Biochemist: What are we starting from?

Structural biologist: A helical minibinder of 81 residues, set against a leucine-rich repeat domain-containing protein from Halioglobus. At the outset it has no reliably predicted position on the target. All structures here, and all verdicts on whether binding rises, falls or holds, come from computation rather than measurement.

Biochemist: For reference, here is the target sequence: MIQRILTVTALLLLAGCGSYDLSVNDRVVYTPRPLFSEYTIADPALASCVQNEIERLNITHASQLRDLNCSDSNVADLSGIEVFTGLSRLILRDNSIASVAPLGKLSLVIELDLRSNQIVDPRPLYDLPALQSLDLRGNGSLTCPGGGALLQLDTLTLPGHCPQR

And the starting binder: MSEASRRFIEAFERFVERFGGGEGTAEELEEAAIRLLQGDPQRISREHADEMTPEDRRELSAFRRAAYMVYKEMLRRILAR

Modelled complex:
Amino acid sequence: MIQRILTVTALLLLAGCGSYDLSVNDRVVYTPRPLFSEYTIADPALASCVQNEIERLNITHASQLRDLNCSDSNVADLSGIEVFTGLSRLILRDNSIASVAPLGKLSLVIELDLRSNQIVDPRPLYDLPALQSLDLRGNGSLTCPGGGALLQLDTLTLPGHCPQR
Amino acid sequence: MSEASRRFIEAFERFVERFGGGEGTAEELEEAAIRLLQGDPQRISREHADEMTPEDRRELSAFRRAAYMVYKEMLRRILAR
């Protein structure tokens, strides 16, 4: 009775532990956990940058991607990045990003480097609850944040046409 | 709690006392929030830089973020009138 219970428990654990090659019943083939692949990023440059980091770090869940550097990567569209809810440090300088709306739900982002992009509307960033450091230099057409915006940051760096804080 | 955090909380309490009942204009609220959140961030840091541990800095940063969220809610309520 106890042996049958342990056998059933072991089978359930194997079914929950990832992929196994079961083509030969007397052999256990170790198979690493599958990489996280359940995301859709329309921008090929962003998709490639994210995929490289997923592979390099062996990420198996979206929340495990905490630091991402896609600088100088020809990124233009951030759509799809919002699935990576664990992002805390996001470096996106020297790209062609115009919209930061996809970043508006990244509630764990602490450091955000958006230098040298094409951002006009920074409002999606205003209420990011963990944000401490934001660099927006080199966004030549940025609508400057009003006096009541982004007051909670430790470091805010704005383009030269905006009042510095 | 650090001295910088205590001073900040005292200023925040006065801010809430002035605006917490929905009094004032959006302009008055925003100007007061600027004084609270940006008027002293460098001064508080400089005055207590040698006395503040990393934990003290994180504590003050957390209070400033919380105060900002309270200010945004107050502003939202004024603008919804």

What does R64H do, in the binder's third helix?

Structural biologist: It is disfavored by the calculation. Neither Arg64 nor His64 gives a dependable binding arrangement, so no contact can be blamed. We keep arginine.

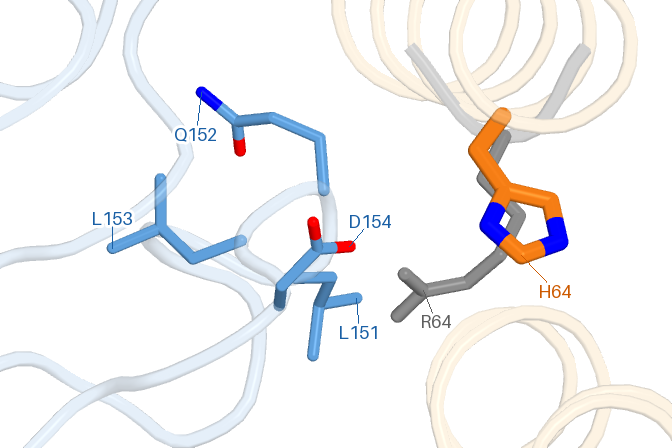
R64H near target Leu151 to Asp154, with the old side chain gray, the new one orange and target residues blue. Only one of the repeated predictions is pictured each time, with dashes for its possible hydrogen bonds; the description keeps to bonds found in a majority of the models.

Biochemist: And R64K?

Structural biologist: Predicted affinity is about the same. Lysine preserves a long, positively charged side chain, but the binder's placement remains uncertain and the working design stays as it is.

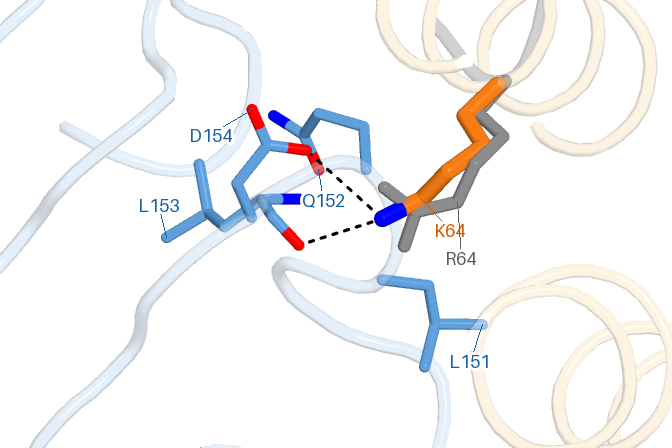
R64K near target Leu151 to Asp154.

Biochemist: What about R64Y?

Structural biologist: The calculation disfavors it, again without a settled placement. Both rings fare worse than arginine or lysine, which suggests that this position prefers a flexible, positive side chain.

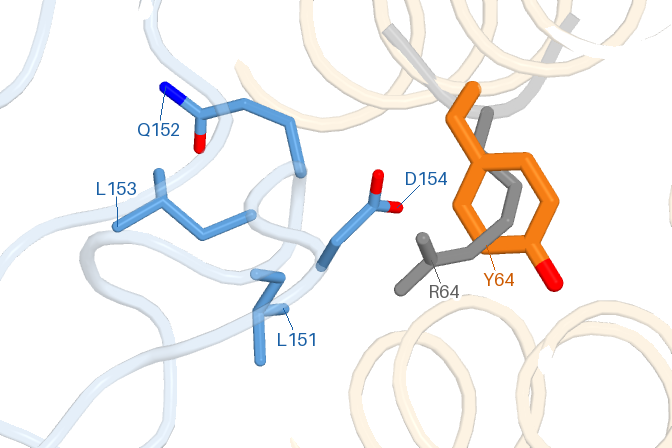
R64Y near target Leu151 to Asp154.

Biochemist: How does Q38R fare, in the second helix?

Structural biologist: Predicted affinity is essentially unchanged. With Gln38 there is no trustworthy interface, whereas Arg38 is modelled against target Leu151, hydrogen bonding to the backbone of Leu150, Leu151 and Leu153. Those contacts bring no clear advantage, so glutamine stays.

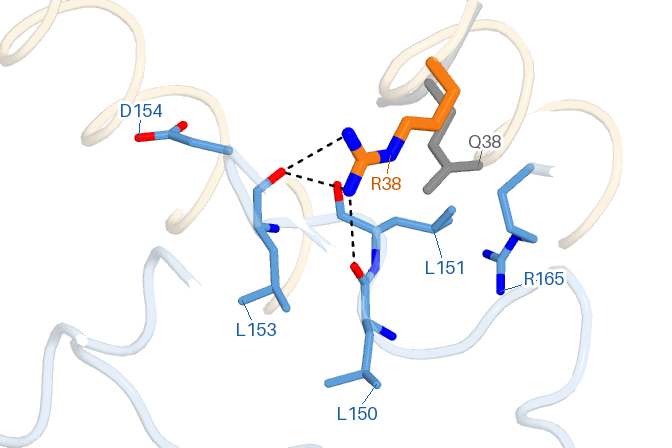
Q38R with target Leu150, Leu151, Leu153, Asp154 and Arg165.

Biochemist: And I34D, in the same helix?

Structural biologist: Predicted affinity is lower. A hydrophobic side chain gives way to a charged one that would be costly to bury, but neither version docks convincingly, so that explanation is tentative.

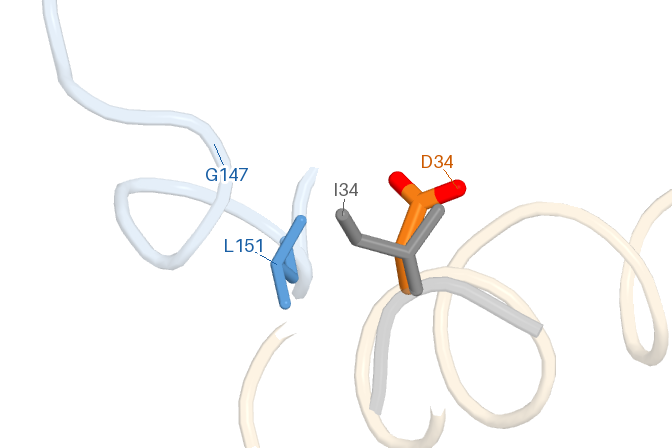
I34D near target Gly147 and Leu151, with the old binder laid onto the new pose.

Biochemist: What happens with K72R, in the third helix?

Structural biologist: It is strongly favored by the calculation and becomes the working design. With Lys72 the placement is unresolved. Arg72 lies against target Tyr126 and forms a salt bridge with Asp127. The charge is unchanged, so the benefit probably comes from arginine's flat guanidinium group, which can rest against an aromatic ring while donating hydrogen bonds to a carboxylate.

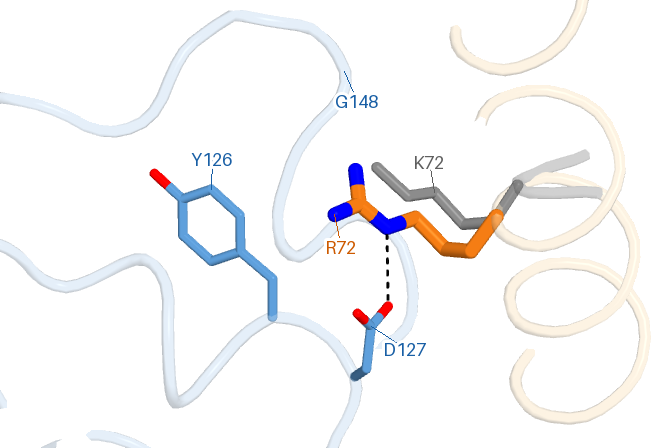
K72R with target Tyr126, Asp127 and Gly148.

Biochemist: What about M69F, a turn away?

Structural biologist: That variant has lower predicted affinity. Phe69 touches target Asp127 and Pro129 just as Met69 does, but binder Arg65 loses its contact with target Gln132. The rigid ring may fit this loop less comfortably than flexible methionine, which we retain.

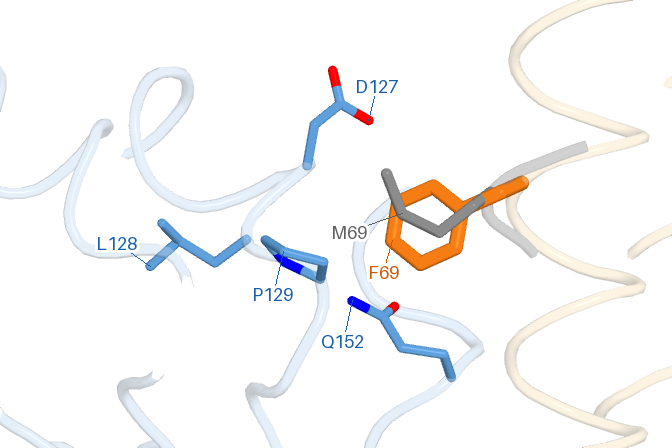
M69F with target Asp127, Leu128, Pro129 and Gln152.

Biochemist: Back at position 38, what does Q38E do?

Structural biologist: Predicted affinity is higher, and we carry it forward. Glu38 keeps glutamine's contact with target Leu151 and adds a salt bridge to target Arg165. Binder Arg64 gives up a hydrogen bond to the target's Gln152 backbone, but the new charge pair appears to outweigh that.

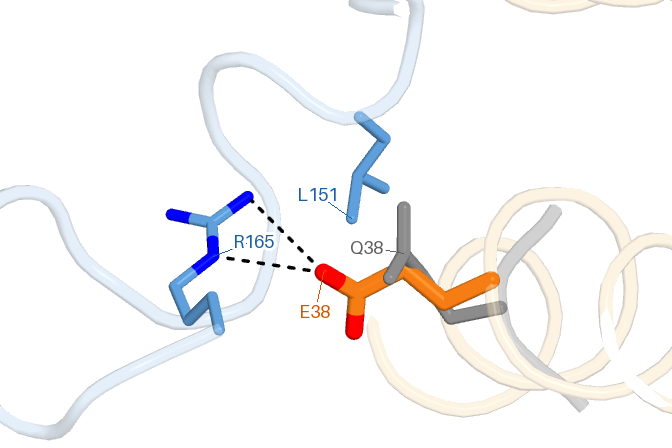
Q38E with target Leu151 and Arg165.

Biochemist: What comes of G24A, R35E, L37F and R64K together?

Structural biologist: The calculation favors the set, and all four enter the working design. Position 24, in a loop, and position 35, in the second helix, make no lasting target contact before or after. Phe37 takes over from Leu37 against target Leu151. Arg64 hydrogen bonds to the target backbone at Leu151 and Leu153 and pairs with Asp154, whereas Lys64 only grazes Gln152. The contacts therefore don't explain the gain, and no single substitution can take the credit.

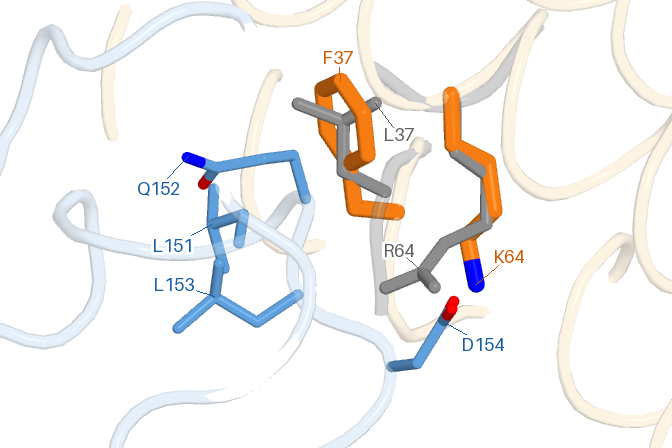
R64K and L37F with target Leu151 to Asp154.

Biochemist: And I34V?

Structural biologist: The calculation is indifferent to it. Ile34 rests on target Gly147 and Gly148, while Val34 meets Gly147 and Leu151, and binder Glu30 picks up Gly148. Since aspartate was disfavored earlier, hydrophobic character may matter more here than exact size. Isoleucine stays.

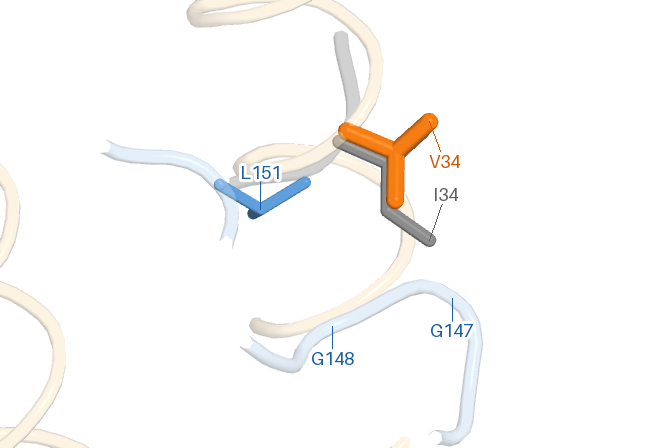
I34V with target Gly147, Gly148 and Leu151.

Biochemist: How about G39D, P54E, R72K and R76E in one variant?

Structural biologist: Predicted affinity is much lower, and the binder no longer has a well-defined position. Gly39 in the second helix and Pro54 in the third have no stable target contacts to lose. Arg72 and Arg76, however, both pair with target Asp127 in the working design. Undoing K72R while putting a negative charge near that aspartate is a plausible cause, though the four effects can't be separated. None is kept.

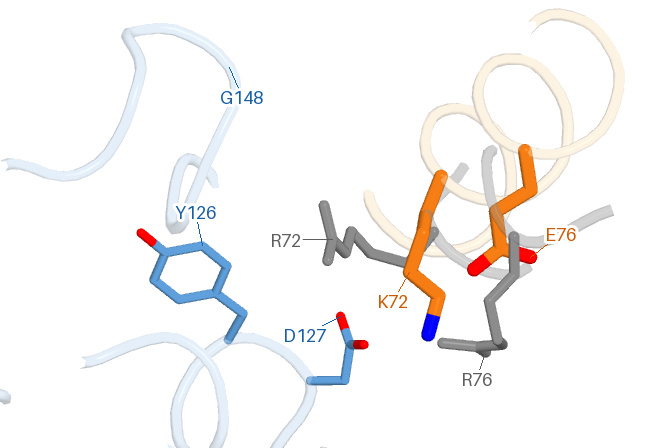
R72K and R76E with target Tyr126, Asp127 and Gly148.

Biochemist: What does A33P do, in the second helix?

Structural biologist: The calculation strongly disfavors it. Ala33 just brushes target Leu151, while Pro33 makes no persistent contact and the binder shifts. Its Ile34, Glu38 and Arg65 lose contacts with target Gly148, Leu151 and Gln132, respectively. New ones from binder Phe8, Asp40 and Gln42 don't compensate. Proline lacks the backbone hydrogen a helix needs, so it probably distorts this one.

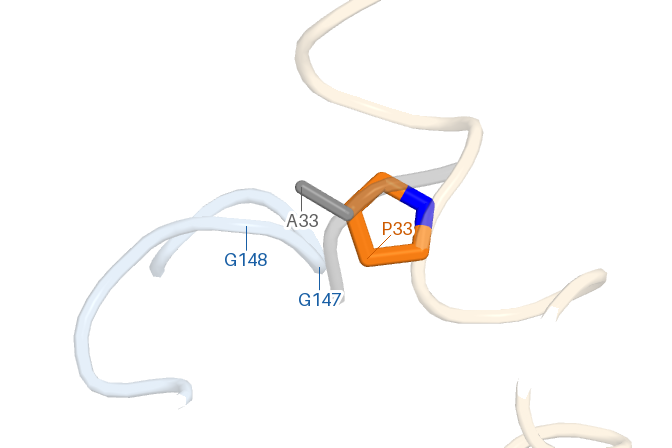
A33P near target Gly147 and Gly148, with the old binder laid onto the new pose.

Biochemist: And A33I?

Structural biologist: Predicted affinity falls. Ile33 makes fuller contact with target Leu151, and binder Glu30 gains packing and a backbone hydrogen bond at Gly148. But binder Glu38 leaves Leu151, Arg65 leaves target Ala130, and Tyr71 loses its hydrogen bond to the Gly148 backbone. The extra bulk seems to disturb the surrounding fit, so alanine remains.

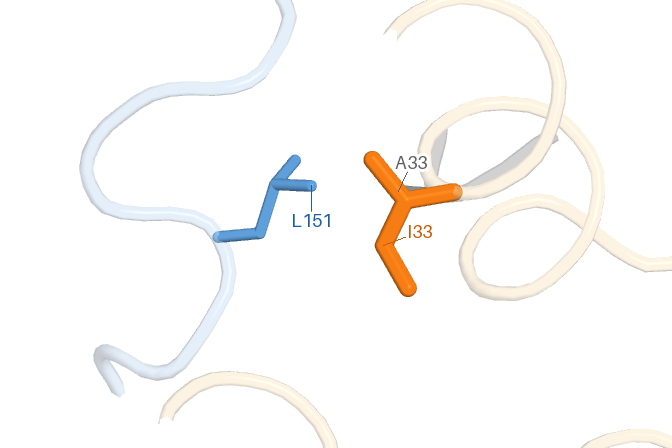
A33I with target Leu151.

Biochemist: What about S61A, in the third helix?

Structural biologist: It is disfavored by the calculation. Ser61 hydrogen bonds to target Asp154, whereas Ala61 has no hydroxyl and hardly reaches it. Losing that bond is the likely cost.

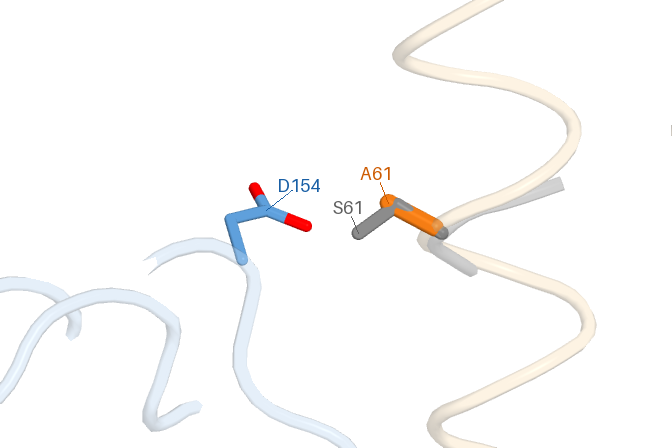
S61A with target Asp154.

Biochemist: And R65K, one turn along?

Structural biologist: Lysine gives lower predicted affinity. Like Arg65, it lies against target Ala130, Gln132 and Gln152. It even adds a hydrogen bond to the Ala130 backbone, while binder Tyr71 gains contact with target Leu151. These contacts don't account for the decline, and we keep arginine.

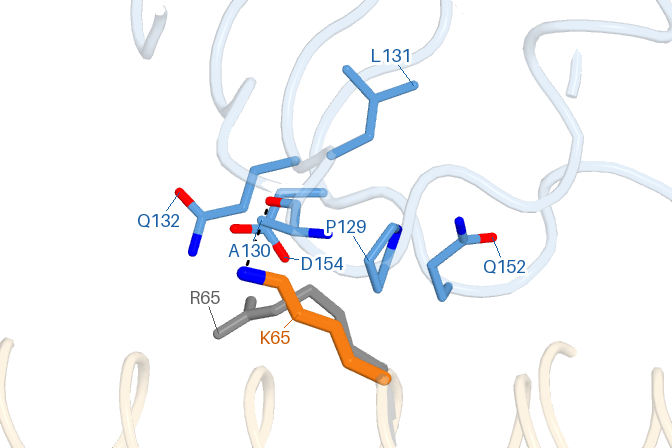
R65K with target Pro129 to Gln132, Gln152 and Asp154.

Biochemist: What does P41Y do, in the second helix?

Structural biologist: The calculation favors it, and it joins the working design. Neither Pro41 nor Tyr41 holds a contact with the target. However, binder Lys64 now settles against target Gln152 and hydrogen bonds to the backbone of Gln152 and Leu153. The effect looks indirect, perhaps because replacing proline lets the helices sit differently.

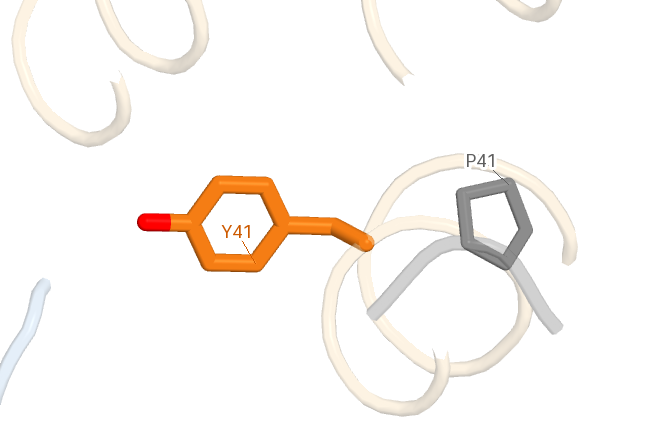
P41Y with the old binder laid onto the new pose, and no target residue close enough to be drawn.

Biochemist: And S61T?

Structural biologist: Predicted affinity drops. Threonine has a hydroxyl, yet it only skims target Asp154, without serine's hydrogen bond. Its extra methyl group may keep the hydroxyl from pointing the right way. As with alanine, the decline accompanies the loss of that bond, so serine stays.

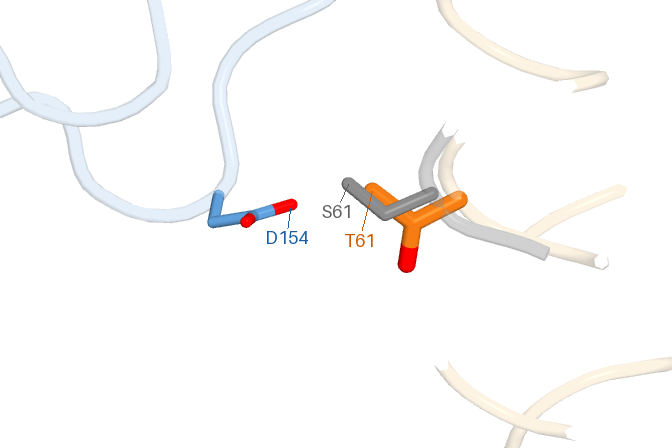
S61T with target Asp154.

Biochemist: Which design comes out best overall?

Structural biologist: The one carrying G24A, R35E, L37F, Q38E, P41Y, R64K and K72R. Its predicted affinity is far higher than at the start, and its interface is modelled with confidence.

Its sequence is: MSEASRRFIEAFERFVERFGGGEATAEELEEAAIELFEGDYQRISREHADEMTPEDRRELSAFKRAAYMVYREMLRRILAR

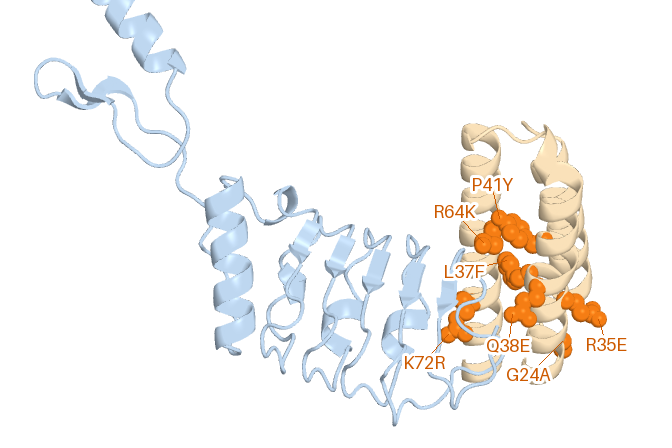
The whole final complex, with the target pale blue, the binder pale orange and side chains that differ from the start as orange spheres.

Biochemist: So what does this target want from a binder?

Structural biologist: The predictions favor two helices covering a site made mostly of loops, with packing around target Leu151 and complementary charges nearby.

On the binder's second helix, that means isoleucine or valine at 34 against target Gly147, a hydrophobic residue such as Phe37 on Leu151, and glutamate at 38 for Arg165.

On the third helix, Arg72 brings the clearest gain, meeting target Tyr126 and sharing Asp127 with binder Arg76. Target Asp154 is served by serine at 61 and a long positive side chain at 64. Arginine at 65 and methionine at 69 suit the target loop from Asp127 to Gln132. Binder Tyr68 lies along target Leu150 to Gln152 and hydrogen bonds to the backbone of Tyr126 and Leu150, while Tyr71 bonds to that of Gly148, though neither tyrosine is varied here. Away from the contact surface, tyrosine is favored over proline at binder position 41.

The predictions argue against proline or isoleucine at 33, aspartate at 34, alanine or threonine at 61, rings at 64 or 69, and probably a negative charge facing target Asp127. They also warn against treating lysine as interchangeable with arginine: it is tolerated at 64 but disfavored at 65 and 72.